# A minibinder against a VRR-NUC domain-containing protein

## The starting design and how it sits

The starting design is a 76-residue helical minibinder that lays its fourth helix against a VRR-NUC domain-containing protein. Structures and effects alike are computational: a model's assessment of the interface, rather than an experiment, decides each outcome.

Target sequence: MTNQRPPFRNPARAKPVDREGQEQAALLEEIQLRYPDVYELICHVPNGGHRHKGVALKLKAQGVKAGIPDLVLTMARGGYFGLYIEFKATVDPAPVSSSQQACIRRLNDQGYLAVVCQGHFDAMACLRAYLALPKTEVAA

Starting binder sequence: MKFSEEEIKRLAEKYLDENPELLDDDELLTRGQEELGREVVKYYGLEGSEENRGDAKIAYNMAKGMVQEEAKRRRQ

Here is the predicted structure of the unmutated complex.
């Protein structure tokens, strides 16, 4: 007699509001509009959201790495091989985990530029600054 | 761009010249990288401005990376 009060708040339907994912999607839409060449090279790297241990083990066995940044841009600039962005939501951002910090460090050690960005505008500002770095000359 | 890669590289080299003990202690080196990163952001006036957040993050991480790279070169 009791569970019919909030018809729009079904726990199974009211999946966690993925603000981070929504903001990231908005970022990618703006990149597609403003920088179509960048859009063709920026990729979302799966980082292993899961509900069940069996699914998590399978994804890990298939190469999913905990802590890898959400976005990678494979355009070389300013002596770096590419840009990695760990994307965080504008409100209540998840802290940067120890595995994320380790991945970011390893990427910087290998000649990538890896940064943490909070929100759409922060990530867009970082992207613009990165694209303003000198282009890497490609050997003919 | 509101900072100079070449200038940050020179600042990183000078920082290690002035703090040679960082070459012998990874924890000190990590703290030194973060310190120079903050100093570079301050040096270019990039703190506290939404307009400058992209440049500040790039300069900060560039400084940290240059200290780390130079330290690796010196530790050989």
């Amino acid at each position: 007699m009791t569970n019919q009060r909030p018809p729009f708040r079904n726990p199974a339907r009211a999946k966690p509001v993925d603000r981070e994912g929504q903001e990231q999607a908005a970022l990618l839409e703006e990149i597609q509009l403003r920088y179509p060449d960048v859009y063709e090279l920026i990729c979302h790297v799966p980082n292993g959201g899961h509900r069940h241990k069996g699914v998590a083990l399978k994804l890990k066995a298939q190469g999913v790495k905990a802590g890898i940044p959400d976005l990678v841009l494979t355009m070389a600039r300013g002596g770096y091989f590419g840009l990695y962005i760990e994307f965080k939501a504008t409100v209540d951002p998840a802290p940067v985990s120890s595995s994320q910090q380790a991945c970011i460090r390893r990427l910087n050690d290998q000649g990538y530029l890896a940064v943490v960005c909070q929100g759409h505008f922060d990530a867009m500002a970082c992207l613009r600054a990165y694209l303003a770095l000198p282009k890497t000359e490609v050997a003919a | 761009m509101k900072f100079s890669e070449e200038e940050i590289k020179r600042l990183a080299e000078k920082y290690l010249d002035e703090n040679p003990e960082l070459l012998d202690d990874d924890e000190l080196l990590t703290r030194g990288q973060e310190e120079l990163g903050r100093e570079v952001v301050k040096y270019y006036g990039l703190e506290g401005s939404e307009e400058n957040r992209g440049d500040a993050k790039i300069a900060y991480n560039m400084a940290k990376g240059m200290v780390q790279e130079e330290a690796k070169r010196r530790r050989q």

At one end of helix 4, binder Arg53 and Lys57 meet the target's acidic Asp122. In the middle, binder Ile58 rests against target Leu113 and Ala129, Asn61 against target Val115, and Met62 against target Tyr80 and Leu133. At the other end, binder Gln68 forms a hydrogen bond and Lys72 a salt bridge with target Asp109. Near the binder's N-terminus, Met1 touches target Ala132 and Leu133, and Glu5 touches target Gly78.

## The middle of helix 4

The first mutant changes binder methionine 62 to tyrosine. The methionine lies against Tyr80 and Leu133, both in target loops. The predicted effect is strongly negative, and the starting design remains the current lead. The mutant cannot be placed reliably on the target, so its contacts are unknown. A flexible methionine can probably follow the shape of this hydrophobic patch in a way that a rigid, hydroxyl-bearing ring cannot.

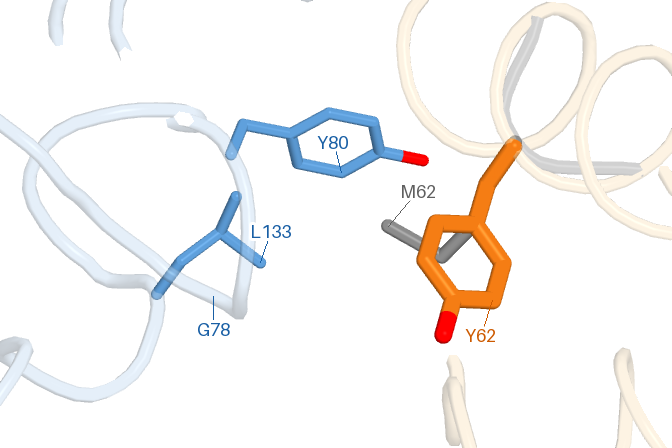
Methionine 62 to tyrosine, overlaid on the earlier pose, with the old side chain in gray, the new one in orange, and target Gly78, Tyr80 and Leu133 in blue. Throughout, dashed lines are the polar contacts of just the one model drawn; the text follows the consensus of the predictions, so the two can differ.

Changing binder lysine 57 to serine replaces a side chain that forms a salt bridge with target Asp122, donates a hydrogen bond to the backbone of Val116, and runs alongside Cys117 and Cys126. The substitution is predicted to weaken binding. No dependable pose emerges, but serine is uncharged and presumably too short to reach those partners.

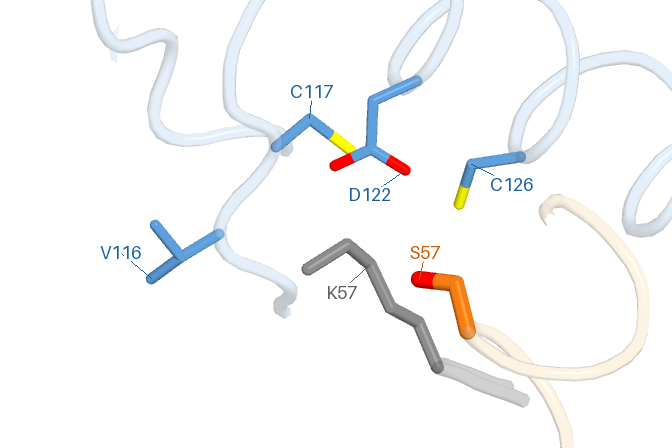
Lysine 57 to serine, with target Val116, Cys117, Asp122 and Cys126.

Another mutant takes the same partner of target Asp122 and changes it from lysine 57 to aspartate. Here binding is predicted to weaken greatly. The binder's placement is again uncertain. Beyond giving up the lysine's reach, aspartate would bring a negative charge toward the acidic target residue, which may explain why it fares worse than serine.

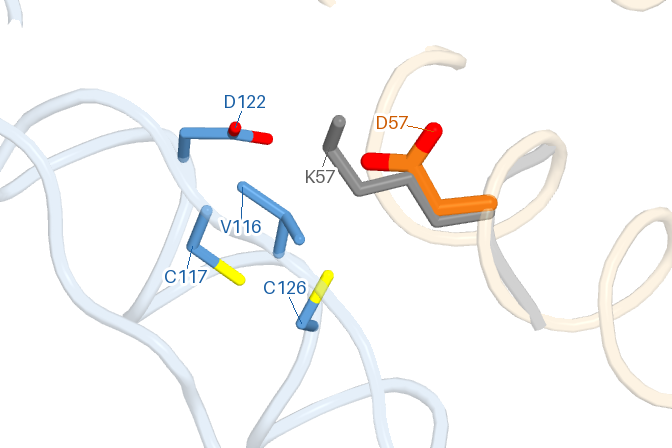
Lysine 57 to aspartate, overlaid on the earlier pose beside target Val116, Cys117, Asp122 and Cys126.

The substitution of binder glycine 54 to isoleucine adds a side chain where the helix only grazes target Ala125, Cys126 and Ala129. Its predicted effect is large and negative. There is no trustworthy complex to inspect, though a plausible reading is that glycine lets the binder and target helices approach closely, leaving no room for a branched side chain.

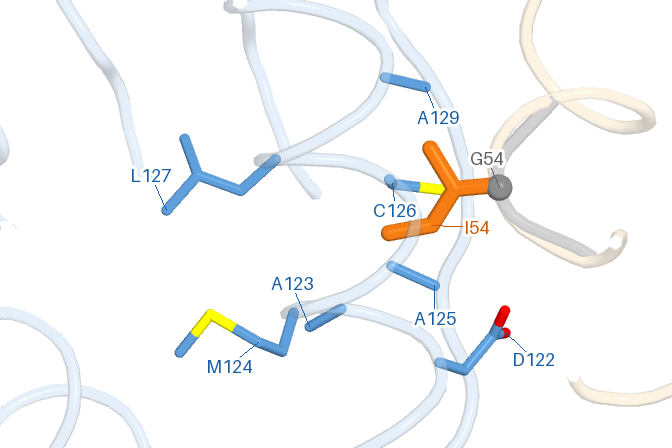
Glycine 54 to isoleucine, overlaid on the earlier pose near target Asp122, Ala125, Cys126 and Ala129.

Binder Asn61 rests on Val115 in a target strand, and the next mutant changes asparagine 61 to tyrosine. Predicted binding is weaker than for the current lead. The model does not settle on a pose; the aromatic ring may be too bulky to lie between helix and strand.

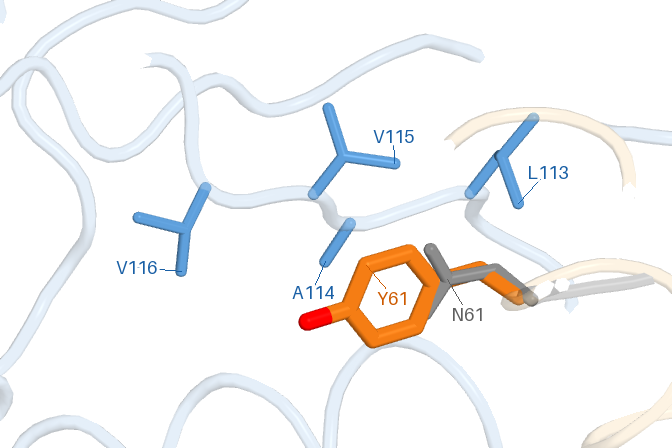
Asparagine 61 to tyrosine, overlaid on the earlier pose along target Leu113 through Val116.

Changing asparagine 61 to methionine offers target Val115 a flexible, nonpolar neighbour in place of the amide. The predicted effect is negative. This mutant also lacks a reliable placement, but its result suggests that ring rigidity is not the whole difficulty at this position.

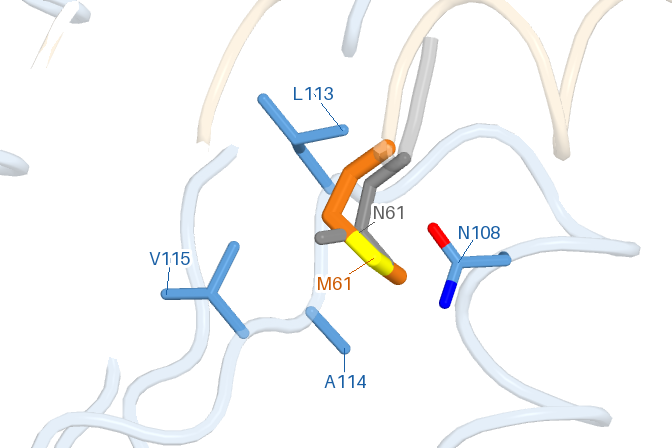
Asparagine 61 to methionine, with target Asn108, Leu113, Ala114 and Val115.

With asparagine 61 to isoleucine, the side chain facing target Val115 becomes compact and hydrophobic. This too is predicted to weaken binding, and its contacts cannot be read with confidence. All three replacements are larger and less polar than asparagine, so the site may prefer a small polar group beside the strand's backbone.

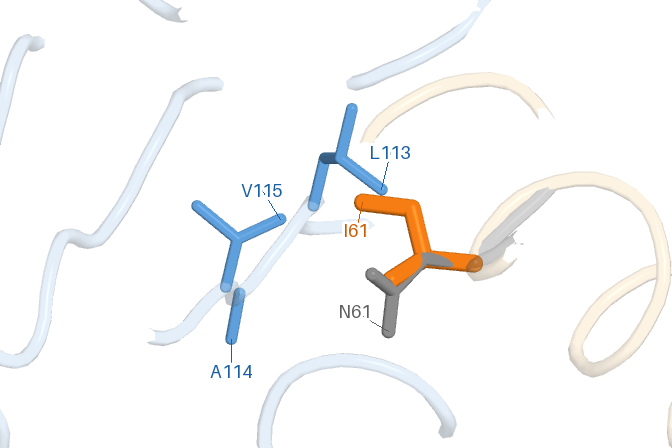
Asparagine 61 to isoleucine, overlaid on the earlier pose beside target Leu113, Ala114 and Val115.

Back where the binder skims target Ala125, Cys126 and Ala129, a mutant changes glycine 54 to phenylalanine. The predicted effect is negative, though less severe than with isoleucine, and the starting design is still the current lead. No firm pose is available. Crowding is again a likely cause, but size alone cannot set the penalty, since phenylalanine is the larger of the two.

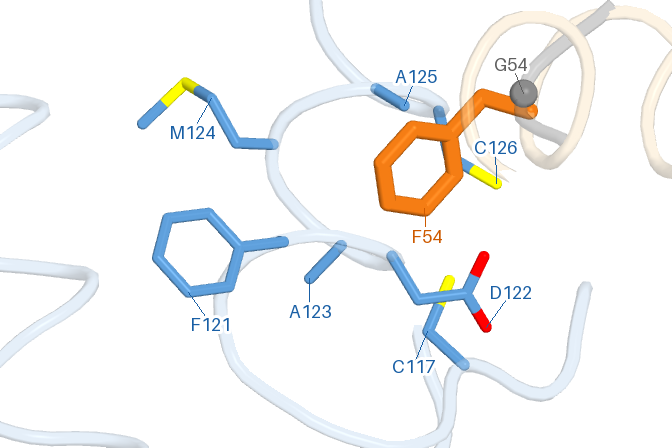
Glycine 54 to phenylalanine, overlaid on the earlier pose near target Cys117, Phe121, Asp122, Ala125 and Cys126.

## Helix 1 and the target loop at Gly78

In binder helix 1, glutamate 5 to isoleucine replaces a charged side chain that lies against target Gly78. The substitution is predicted to strengthen binding greatly, and this mutant becomes the current lead. Ile5 touches the same glycine, while binder Met1 loses its contact with target Ala132, so these contacts do not account for the gain. One possibility is that a nonpolar side chain covers this loop without the cost of stripping water from a carboxylate.

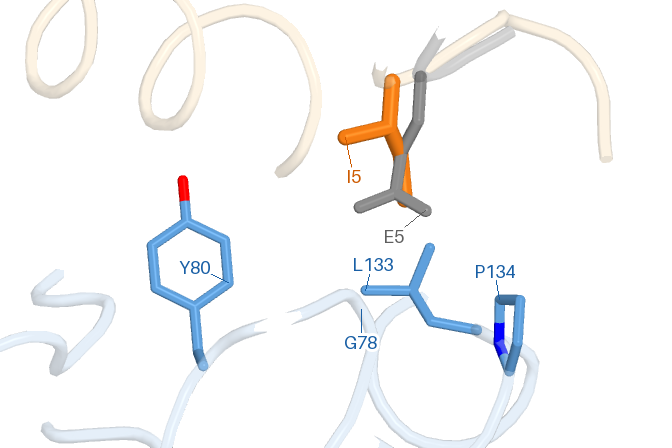
Glutamate 5 to isoleucine, with target Gly78, Tyr80, Leu133 and Pro134.

## Around target Asp122

In the current lead, binder Arg53 lies against target Asp122 and Ala125 and forms a salt bridge with the aspartate. Changing arginine 53 to glutamate has a strongly negative predicted effect, so the arginine stays. The mutant has no well-defined position on the target. The charge reversal probably turns attraction into repulsion, consistent with the result for aspartate at binder position 57.

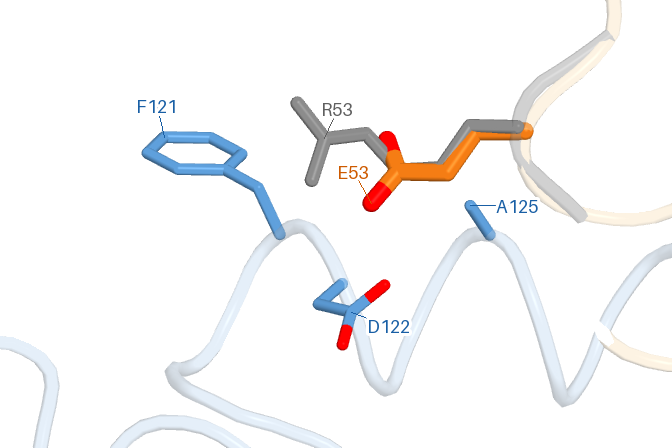
Arginine 53 to glutamate, overlaid on the earlier pose beside target Phe121, Asp122 and Ala125.

## The target helix from Arg105 to Asp109

The next substitution, threonine 30 to isoleucine, falls in binder helix 3, where the threonine makes no consistent contact with the target. The predicted effect is positive, and Ile30 joins Ile5 in the current lead. The isoleucine leans on target Arg105, which also gains hydrogen bonds from binder Gln33 and Gln68. Arginine has a nonpolar stem beneath its charged tip, and supporting that stem may hold the tip where the glutamines can reach it.

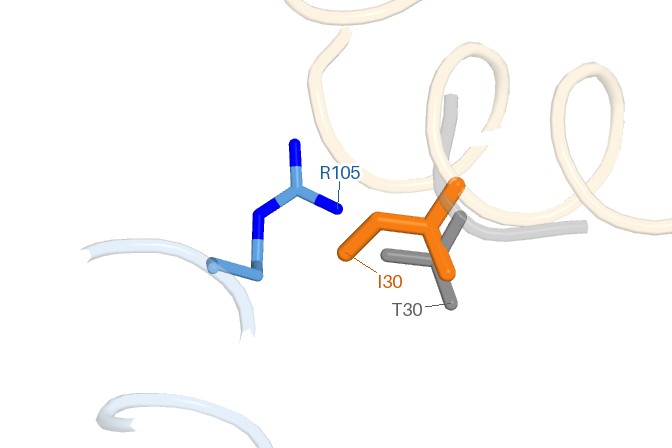
Threonine 30 to isoleucine, with target Arg105.

On helix 4, binder Glu69 sits close to target Asp109, which is also negatively charged. The mutant glutamate 69 to arginine is predicted to strengthen binding and is carried forward as the current lead. Arg69 lies against Asp109 and forms hydrogen bonds with target Tyr80 and the backbone of Asn108. The gain likely reflects both relief of repulsion and the new bonds, although this substitution cannot separate the two.

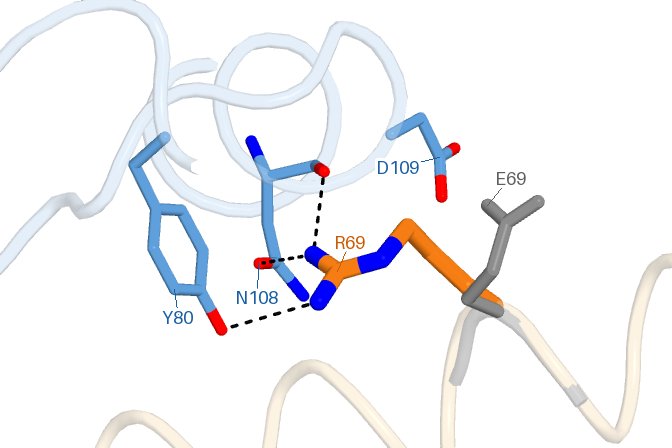
Glutamate 69 to arginine, with target Tyr80, Asn108 and Asp109.

One turn farther along the binder helix, lysine 72 to asparagine replaces the residue that forms a salt bridge with target Asp109. Predicted binding weakens, and the lysine is kept. Asn72 still makes a hydrogen bond to Asp109, but the charge pairing is gone, and binder Gln33 and Gln68 lose their hydrogen bonds to target Arg105. The salt bridge may therefore help steady the surrounding polar network.

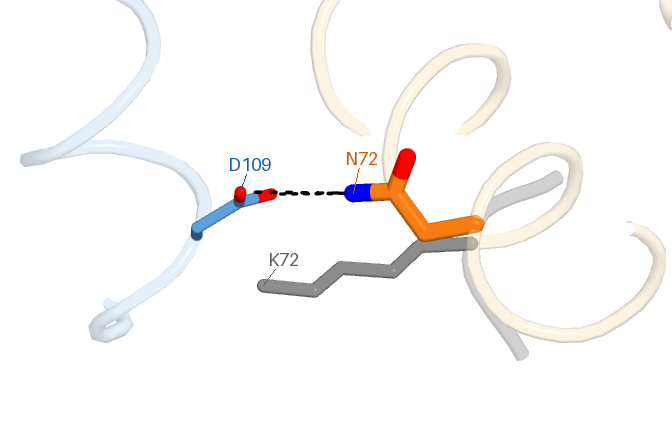
Lysine 72 to asparagine, with target Asp109.

## The target helix from Ala125 to Ala129

Changing binder glycine 54 to valine puts a small branched side chain where the current lead just brushes target Ala125, Cys126 and Ala129. The predicted effect is strongly negative. Val54 presses on Ala125 and Cys126, and contacts shift elsewhere. Binder Met1, Met62 and Lys72 gain packing against target Ala129, Leu113 and Asp109, respectively, while binder Phe3, Arg53 and Lys57 lose it against target Leu133, Ala125 and Cys117. Valine seems to act as a wedge that changes how the whole binder sits. Like isoleucine, it branches right beside the backbone, which suits helices poorly and may explain why both cost more than phenylalanine.

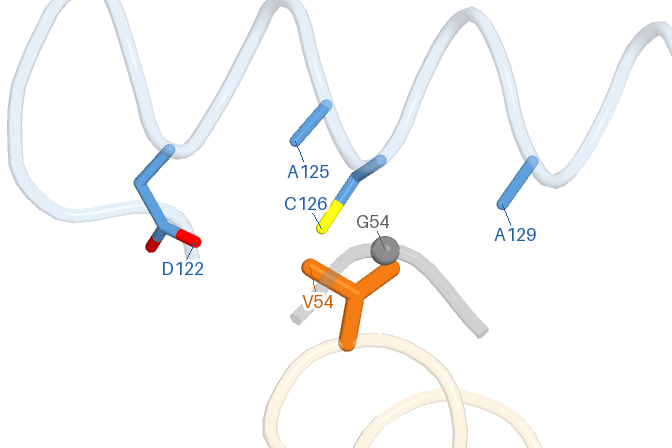
Glycine 54 to valine, with target Asp122, Ala125, Cys126 and Ala129.

The neighbouring binder substitution, aspartate 55 to isoleucine, alters a residue in only glancing contact with target Ala129. The predicted effect is about neutral, and the current lead keeps its aspartate. Isoleucine makes the same marginal contact, suggesting that this position is too peripheral for the change in chemistry to matter much.

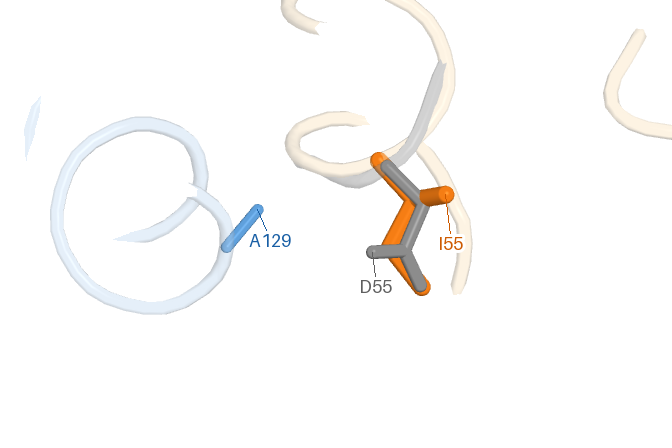
Aspartate 55 to isoleucine, with target Ala129.

## Beside target Arg105 and Asn108

In binder helix 3, glutamine 33 to tyrosine exchanges an amide that is hydrogen-bonded to target Arg105 for an aromatic ring. The mutant is predicted to bind more weakly and is set aside. Tyr33 hardly reaches the arginine, and binder Gln68 loses hydrogen bonds to target Arg105 and Asp109, although binder Lys72 gains packing against Asp109. The glutamine probably helps orient the arginine in a way that the ring cannot reproduce.

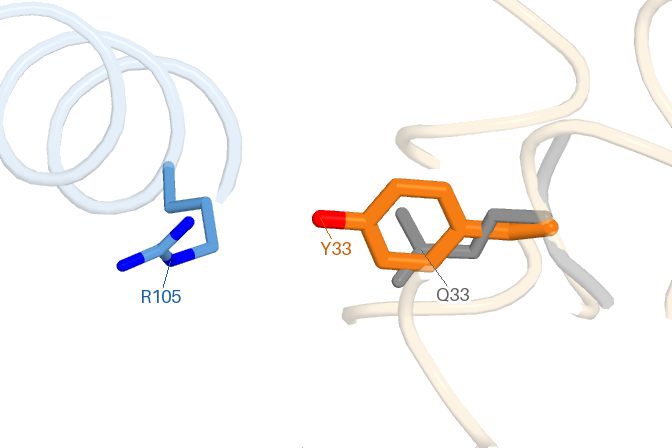
Glutamine 33 to tyrosine, with target Arg105.

Changing binder glycine 65 to alanine adds a methyl group where helix 4 lightly touches target Asn108. Predicted binding is essentially unchanged, and the substitution is not carried forward. Ala65 sits against Asn108, and binder Met62 picks up a contact with target Leu113. There appears to be room for a methyl group here, but the extra contacts bring no evident advantage.

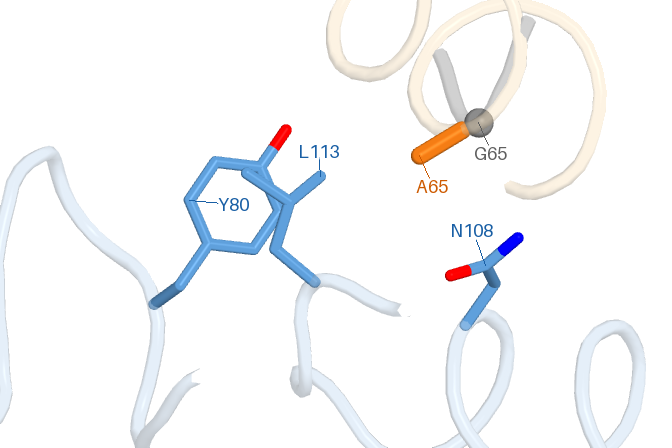
Glycine 65 to alanine, with target Tyr80, Asn108 and Leu113.

## The interface as a whole

The best design in the series combines glutamate 5 to isoleucine, threonine 30 to isoleucine and glutamate 69 to arginine. It is predicted to bind much more strongly than the starting design, and its interface is modelled with confidence.

Final binder sequence: MKFSIEEIKRLAEKYLDENPELLDDDELLIRGQEELGREVVKYYGLEGSEENRGDAKIAYNMAKGMVQREAKRRRQ

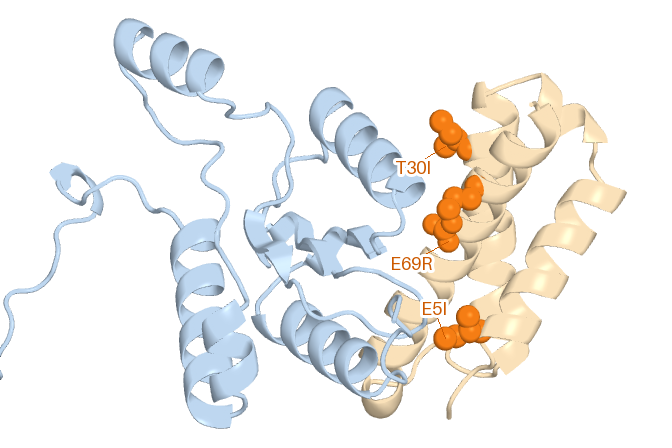
The whole final complex, with the target in pale blue, the binder in pale orange, and the side chains that differ from the start as orange spheres.

The predictions favor a binder helix that offers positive charge to both of the target's acidic sites: Arg53 and Lys57 toward target Asp122, and Arg69 and Lys72 toward target Asp109. Length seems useful too, since Lys57 and Arg69 also reach the target backbone. Between these sites, binder Ile58, which is not varied here, covers target Leu113, Ala129 and Tyr130, while the flexible Met62 lies against target Tyr80 and Leu133.

Outside that helix, the predictions favor nonpolar isoleucine at binder position 5, against target Gly78, and at position 30, against target Arg105. Binder Gln33 and Gln68 supply the amides that hydrogen-bond to that arginine. Binder positions 55 and 65 tolerate the substitutions tried without benefiting from them.

Where the fit appears close, the predictions favor keeping glycine at binder position 54 and the small, polar asparagine at 61. They argue against added bulk at either position, tyrosine at 33 or 62, short neutral replacements for Lys57 or Lys72, and acidic side chains facing target Asp122 or Asp109.